Q: What is the target?

A: It is a BrnT family toxin from Pseudomonadota, or possibly one domain of it. The binder is a nanobody.

Q: Here are the sequences, each numbered sequentially rather than by an antibody scheme.

Target: MSGGADTKLEWDQAKAETNEAKHGVSFERARASEFDTALIVEDDRADYGETRLVAIGLIGSRVHVIVYTERGDTCRVISLRKANRREIDIYVQSF

Starting nanobody: QVQLVESGGGSVQAGGSLRLSCAASGKTSSRYVYGWFRQAPGKEREGVAALRSRDGSTYYADSVKGRFTVSLDNAKNTVYLQMNSLKPEDTALYYCAAGRVSGPLWPHPGRYSYWGQGTQVTVSA

Here is the predicted structure of the unmutated complex.
């Protein structure tokens, strides 16, 4: 997730429902992401015309992983889940 | 993906100057932060300078402020580190790095996704 107050989020509602069924996390939780402290990496499996991004960062007291793409000033959320132990460790060590 | 290639390293006497170059190629982005890091033998890699492509904001480590200047030539996709008034303690392997660094310009190497091979700078007394 890039940007400050002007960052817009969007998603496909069917994908949000599938993600919540699979991971137990609503895409709405992404709005509470602590963007400025998130670790952001590019996904090596870049799709044609779009770069996928992985943000590892806090939502509330828990580290989460958000997969998204950028379309202009908009971030399109693809998946959202709680981070596993290795991802939490990577996040902590990036400070 | 992005490839970074440093050049311009070498040996110089204390008080001298060097200009490092970092040529970026591949799928570059105006959203990248470019960083210069250095590592002396037996020491941890440390951040030296950084530049945010989108707004030109910069970061400098206290040890190099006033002596080093980072800049970006967008037409050439090349990042420069101008190093003036060099001291023996500036001796190190210098790395160029790039990444999507949100918020503050973090000096930590774990925040950068792409790295060059490094170029050696040696400053003799």
């Amino acid at each position: 997730m890039s940007g400050g107050a002007d960052t817009k989020l969007e998603w496909d509602q069917a994908k949000a429902e599938t993600n919540e069924a699979k991971h137990g996390v609503s895409f709405e939780r992404a709005r509470a992401s602590e963007f400025d402290t998130a670790l952001i990496v590019e996904d090596d499996r870049a799709d044609y015309g779009e770069t996928r991004l992985v943000a590892i960062g806090l939502i509330g007291s828990r580290v989460h992983v958000i997969v998204y793409t950028e379309r202009g000033d908009t971030c399109r959320v693809i998946s959202l889940r709680k981070a596993n132990r290795r991802e939490i460790d990577i996040y902590v060590q990036s400070f | 993906q992005v490839q970074l290639v440093e050049s311009g390293g070498g040996s110089v006497q204390a008080g001298g100057s060097l200009r490092l170059s970092c040529a970026a190629s591949g799928k570059t982005s105006s959203r990248y932060v470019y960083g210069w890091f250095r590592q002396a033998p037996g020491k941890e890699r440390e951040g030296v300078a950084a530049l945010r492509s989108r707004d030109g904001s910069t970061y400098y480590a206290d040890s190099v402020k006033g002596r080093f200047t980072v800049s970006l030539d967008n037409a050439k996709n090349t990042v420069y580190l101008q190093m003036n008034s060099l001291k023996p303690e500036d001796t190190a392997l210098y790395y160029c790095a790039a990444g999507r660094v949100s918020g503050p310009l973090w000096p930590h190497p774990g925040r950068y996704s792409y790295w060059g091979q490094g170029t050696q700078v040696t400053v003799s007394a």

Where is the site?

A: It spans the target's strand residues L39, I40, E42, L53 and E70, loop residues including D36, T37, A38 and F95, and helical S94. The nanobody reaches it mainly through its CDR1 and CDR3 loops. All structures and outcomes here are model predictions, so experiments might disagree.

Q: Trial 1 changes the binder's CDR3: P to H at position 104, R to S at 111 and S to K at 113. What happens?

A: It scores far below the start, with no reliable pose. P104 and S113 only graze the target, but R111 hydrogen-bonds to target T37, A38 and S94 and packs against L39 and F95. Serine probably lacks that reach.

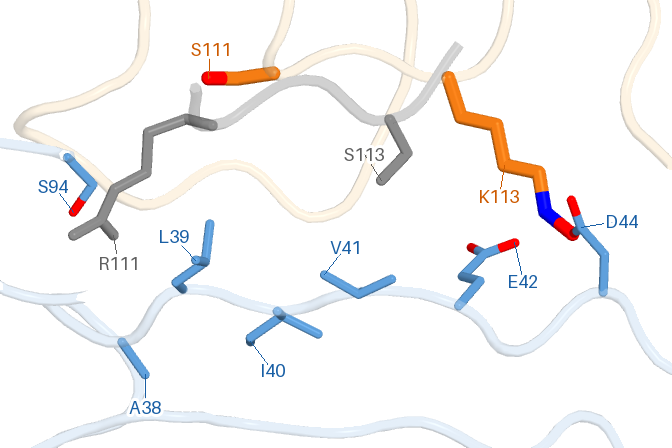
R to S at 111 and S to K at 113 near target L39, I40 and S94, with old side chains gray, new ones orange and target residues blue. Only one of the repeated predictions is pictured each time, with dashes for its possible hydrogen bonds; the discussion ignores those that don't recur across predictions.

Q: Trial 2 combines R to S at position 31 in CDR1 with three CDR3 replacements: R to D at 100, W to M at 106 and Y to Q at 114. The result?

A: Predicted binding is greatly reduced, and placement becomes uncertain. Both arginines form salt bridges with target E70, and R100 also with E42. Aspartate may repel those acids, while aromatic packing by W106 and Y114 is sacrificed too.

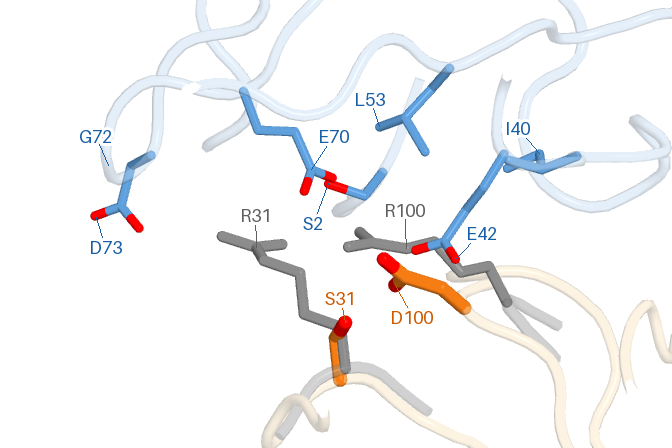
R to S at 31 and R to D at 100, overlaid on the earlier pose, with target E42 and E70.

Q: What about trial 3, with R to S at positions 100 and 111, and S to E at 113?

A: It falls far below the start, without a dependable pose. Besides its salt bridges, R100 lies against the target's hydrophobic I40 and L53. Shortening both arginines plausibly strips two patches of contact.

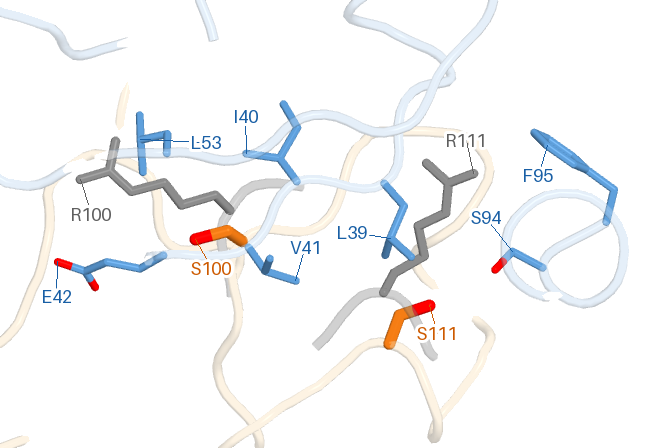
R to S at 100 and 111, with target L39, I40, E42 and L53.

Q: Trial 4 stays in CDR3: S to T at position 102, H to K at 108 and R to Y at 111. How does it fare?

A: Predicted binding is sharply reduced. S102 originally hydrogen-bonds to the target backbone at F35 and A38, while H108 and R111 rest on target S94 and F95. No convincing complex emerges to show which replacement is responsible.

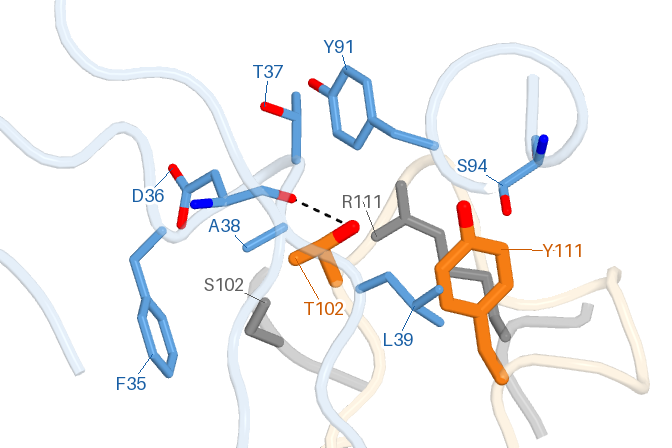
R to Y at 111 and S to T at 102, with target F35, A38 and S94.

Q: Trial 5 makes K to M at position 27 and Y to W at 32 in CDR1, plus R to P at 100 and G to S at 103 in CDR3. And?

A: This scores far below the start and finds no trustworthy pose. K27 and G103 make little or no contact, but Y32 and R100 both engage target E42. Tryptophan lacks tyrosine's hydroxyl, and proline may distort the loop.

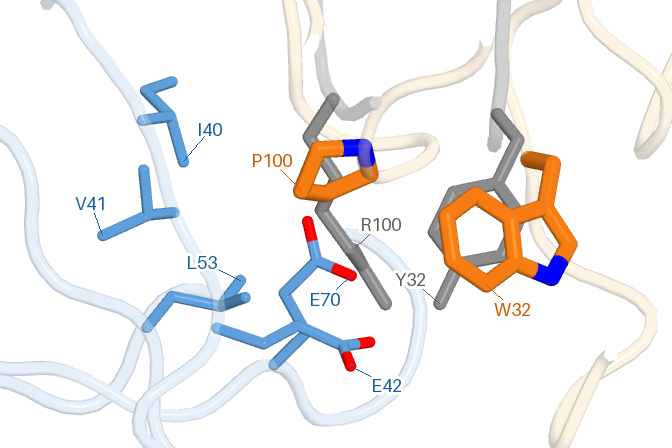
R to P at 100 and Y to W at 32, with target I40, E42 and L53.

Q: What does P to I at position 104 do alone, in trial 6?

A: Predicted binding is improved, making this the best design so far. Proline brushes target D36, and isoleucine has no lasting contact. However, binder L105 now packs against target T37 and F95, S102 trades its backbone hydrogen bond to F35 for one to D36, and H108 leaves S94. Removing proline's constraint may let the loop settle differently.

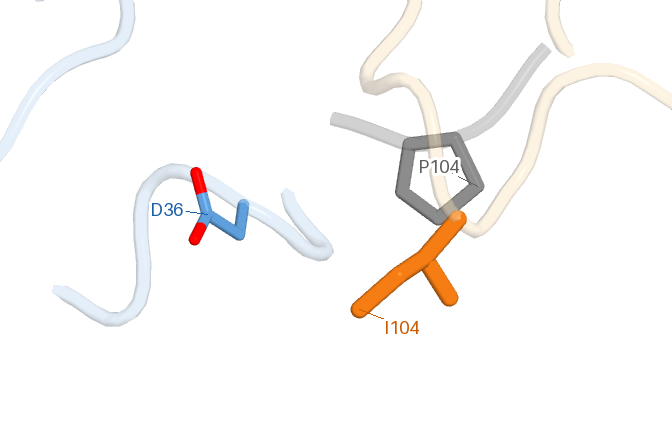
P to I at 104, with target D36.

Q: Keeping I104, trial 7 tests R to M at position 111. The outcome?

A: It scores far below the best design so far, with no clear placement. Methionine is long but cannot reproduce arginine's hydrogen bonds to target T37, A38 and S94, on which this version of the binder seems to depend.

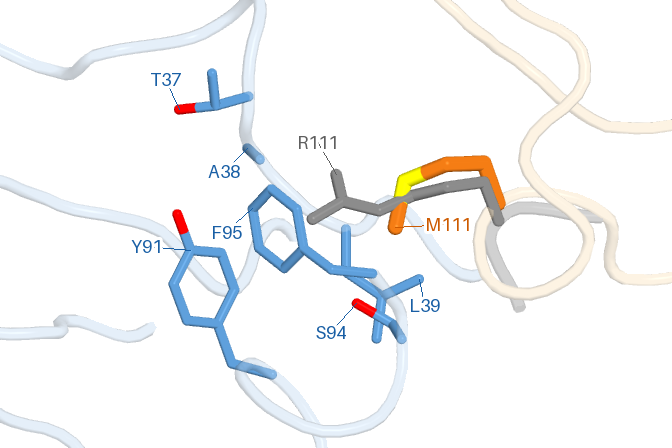
R to M at 111, overlaid on the earlier pose, with target T37, A38 and S94.

Q: Trial 8 has L to G at position 105, R to F at 111 and Y to Q at 114. What follows?

A: A large reduction in predicted binding, and an unresolved pose. Glycine gives up leucine's packing on target T37 and F95, phenylalanine cannot make arginine's hydrogen bonds, and glutamine may miss target E42, which Y114 reaches.

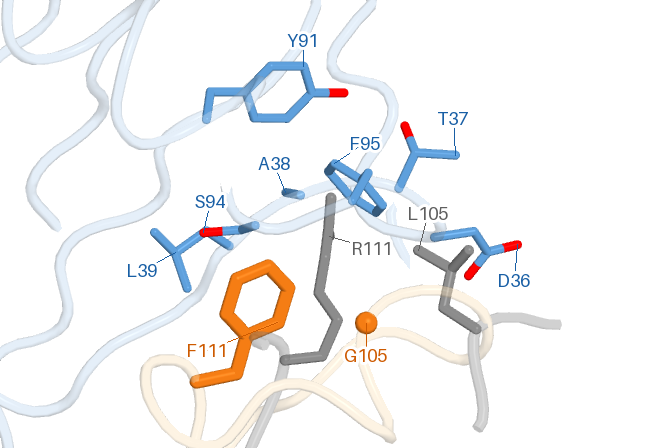
R to F at 111 and L to G at 105, with target T37, L39 and F95.

Q: And trial 9, with Y to V at position 32, R to S at 100 and S to G at 113?

A: It lands far below the best design so far, lacking a reliable pose. Target E42 loses two partners, Y32 and R100, which probably matters more than S113's glancing contact with target I40.

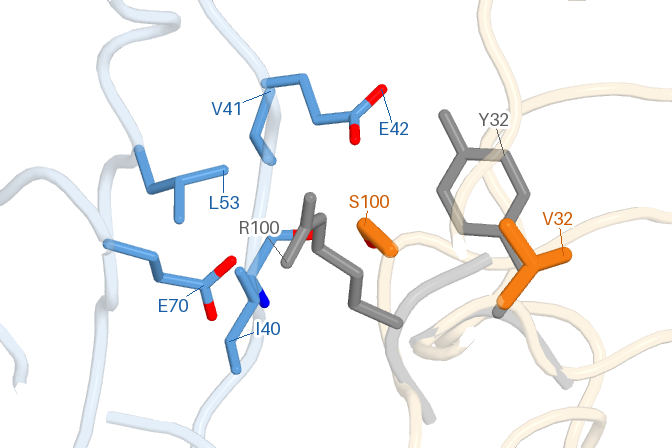
R to S at 100 and Y to V at 32, overlaid on the earlier pose, with target I40 and E42.

Q: Trial 10 brings R to G at position 54 in CDR2, with L to F at 105 and G to R at 110 in CDR3. How does it score?

A: Below the best design so far. F105 keeps leucine's contacts and R110 gains packing on target Q93 and S94. But R54's salt bridge to target D73 disappears and R111 slips off target F95, losses that may outweigh the gain.

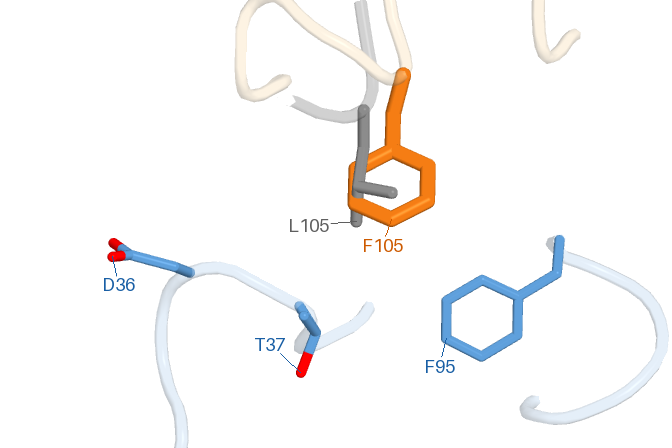
L to F at 105, with target D36, T37 and F95.

Q: In trial 11, what comes of Y to H at position 32, R to T at 100 and Y to Q at 114?

A: Predicted binding is heavily reduced, leaving the pose in doubt. All three original residues engage target E42. Their replacements can hydrogen-bond but are shorter, so they may not reach.

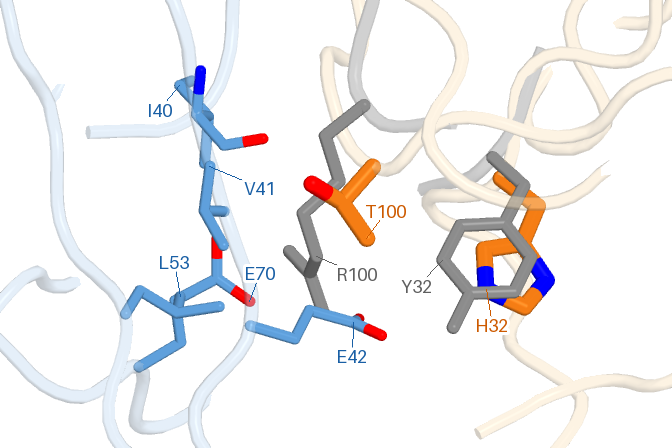
R to T at 100 and Y to H at 32, overlaid on the earlier pose, with target E42 and L53.

Q: Trial 12 makes R to S at position 31, R to F at 100, G to H at 110 and R to L at 111. The result?

A: It scores far below the best design so far, with no credible pose. Phenylalanine and leucine could suit the hydrophobic surfaces, but salt bridges to target E42, E70 and D73 go, along with R111's hydrogen bonds.

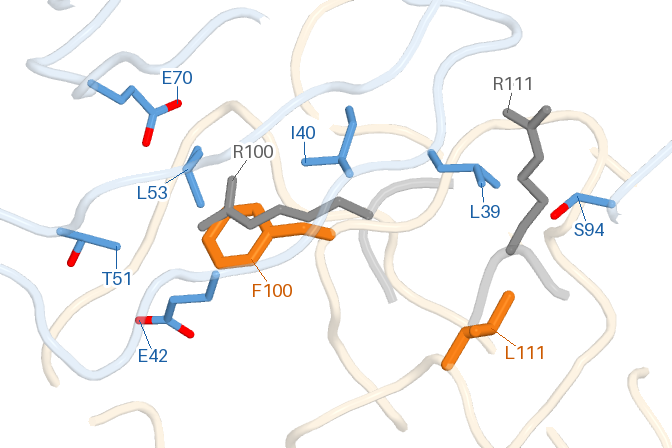
R to F at 100 and R to L at 111, with target L39, E42 and E70.

Q: Trial 13 isolates R to S at position 111. What happens?

A: Predicted binding is greatly reduced, and no pose is convincing. Serine is probably too short either to hydrogen-bond with target T37 and A38 or to cover L39 and F95. It may therefore have sufficed to sink trials 1 and 3.

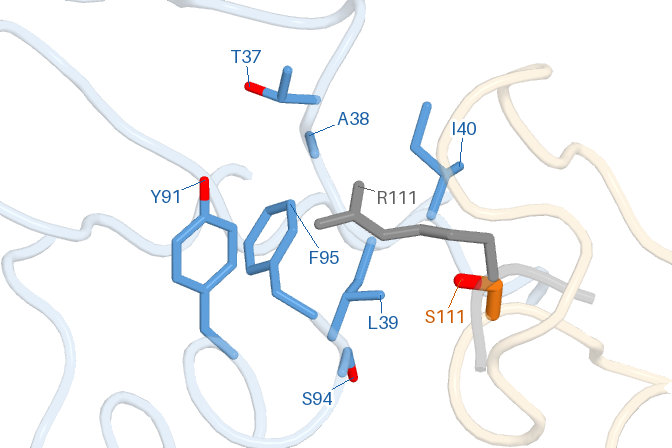
R to S at 111, with target T37, A38, L39 and F95.

Q: How about trial 14: R to Q at position 31, R to L at 100, R to P at 111 and S to N at 113?

A: It ends up far below the best design so far, its placement uncertain. The salt bridges from R31 and R100 are removed, and proline offers neither R111's reach nor its hydrogen bonds. Their separate costs are unknown.

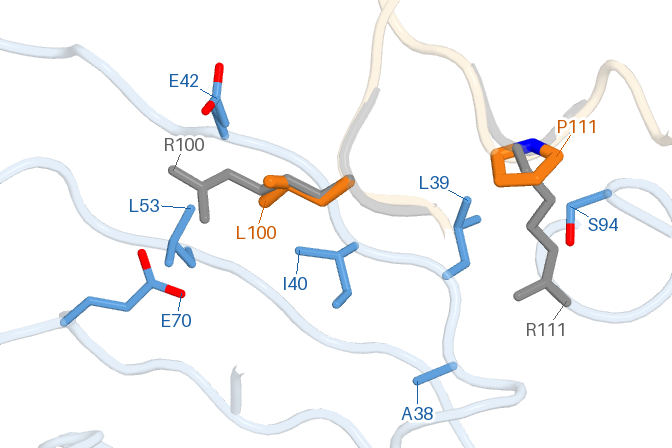
R to P at 111 and R to L at 100, overlaid on the earlier pose, with target L39, E42 and E70.

Q: Trial 15 combines R to E at position 54, R to Y at 100 and H to F at 108. How does it fare?

A: It scores above the best design so far and takes its place. Y100 keeps arginine's packing on target I40, E42 and L53, and hydrogen-bonds to E42 in place of the salt bridges. F108 rests on target F95, as histidine does, while E54 loses the D73 bridge. Tyrosine plausibly suits this partly hydrophobic, partly acidic patch, though no replacement can be credited alone.

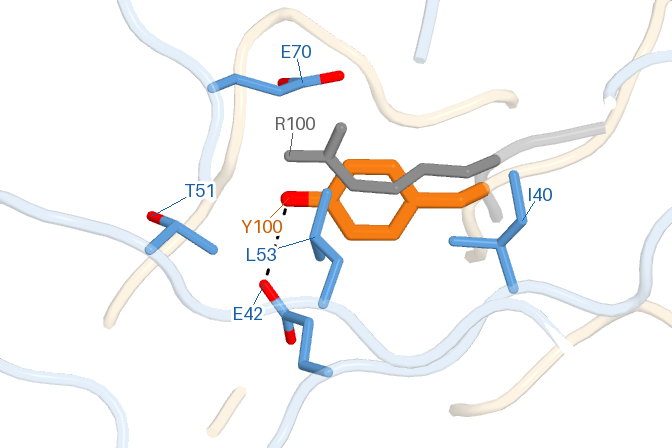
R to Y at 100, with target I40, E42, L53 and E70.

Q: Building on that, trial 16 changes CDR3 with L to T at position 105, P to L at 107, R to M at 111 and S to G at 113. The outcome?

A: Predicted binding is improved, and all four carry forward. M111 gives up arginine's hydrogen bonds but packs against target L39, S94 and F95. T105 keeps target T37 and loses F95, I104 gains T37, and L107 and G113 make no stable contact. Given trial 7, methionine's value apparently depends on the surrounding replacements.

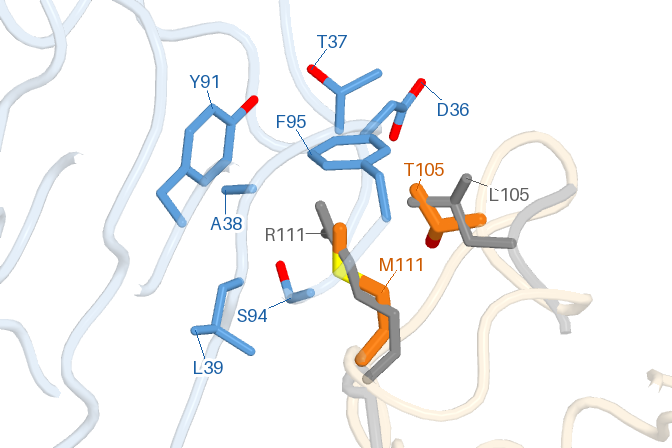
R to M at 111 and L to T at 105, with target T37, L39, S94 and F95.

Q: Trial 17 makes Y to F at position 32, R to Q at 52 in CDR2, Y to V at 100 and S to Y at 102. And?

A: It scores far below the best design so far, without a dependable pose. R52 has no regular contact, but two hydroxyls that bond to target E42 vanish. Tyrosine may also be too bulky where S102 meets target D36.

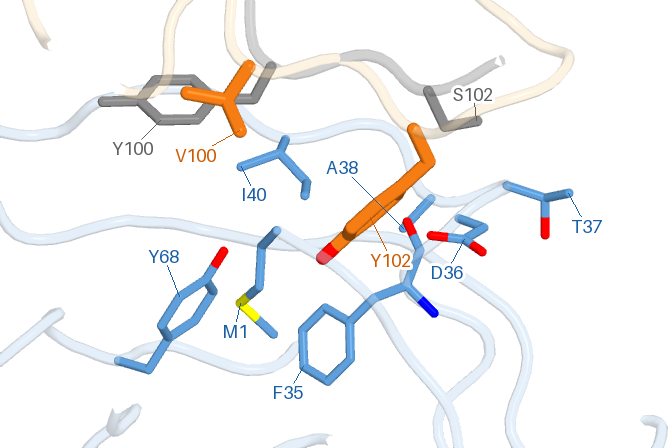
S to Y at 102 and Y to V at 100, overlaid on the earlier pose, with target D36 and I40.

Q: What does M to R at position 111 do in trial 18?

A: Predicted binding is reduced. Arginine regains its hydrogen bonds to target T37, A38 and S94, though it no longer packs against S94. In this altered loop, hydrophobic packing may be worth more than burying a charge to make those bonds.

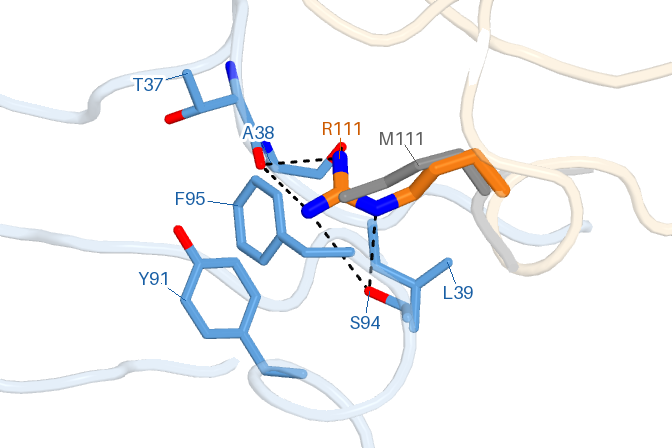
M to R at 111, with target T37, A38, L39 and S94.

Q: Trial 19 has Y to F at position 100, F to R at 108 and M to R at 111. What results?

A: A score far below the best design so far, and no reliable pose. The drop exceeds that from R111 alone, suggesting a further cost from losing Y100's hydrogen bond to target E42, F108's ring against target F95, or both.

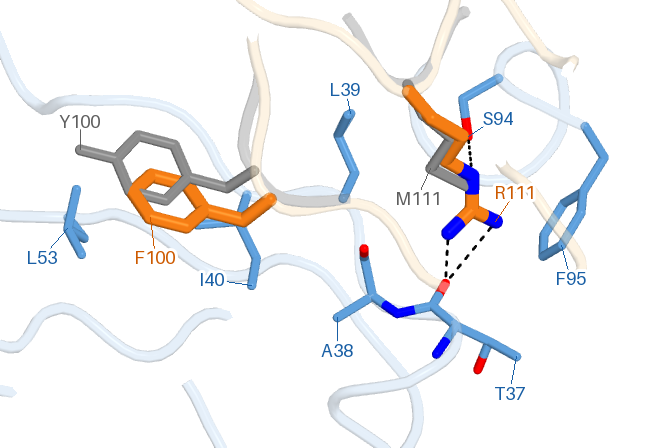
M to R at 111 and Y to F at 100, with target L39, I40, L53 and F95.

Q: Which design is best overall?

A: That of trial 16, which scores far above the start and has a confidently predicted interface. It carries E54, Y100, I104, F108, T105, L107, M111 and G113.

Its sequence is: QVQLVESGGGSVQAGGSLRLSCAASGKTSSRYVYGWFRQAPGKEREGVAALRSEDGSTYYADSVKGRFTVSLDNAKNTVYLQMNSLKPEDTALYYCAAGYVSGITWLFPGMYGYWGQGTQVTVSA

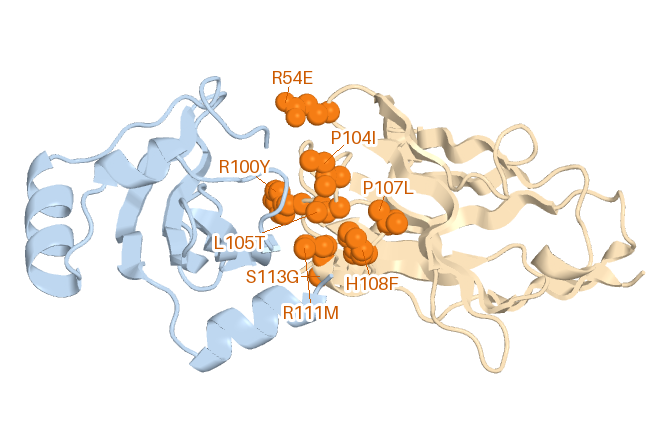
The whole final complex, with the target pale blue, the binder pale orange and side chains that differ from the start as orange spheres.

Q: What does this target want from a binder?

A: The predictions favor hydrogen-bond donors around target E42, supplied by binder Y32, Y100 and Y114, with Y100 also covering target I40 and L53. They retain R31 against target E70, small polar S102 at the D36 backbone, and I104 and T105 on T37. These preferences mostly come from combined replacements.

Target L39, S94 and F95 call for a long side chain at binder position 111, with F108 beside F95. Methionine is preferred in the final loop, but arginine in the earlier one. The predictions argue against shortening residue 111, stripping E42 of its partners, or assuming that a replacement behaves the same among different neighbours.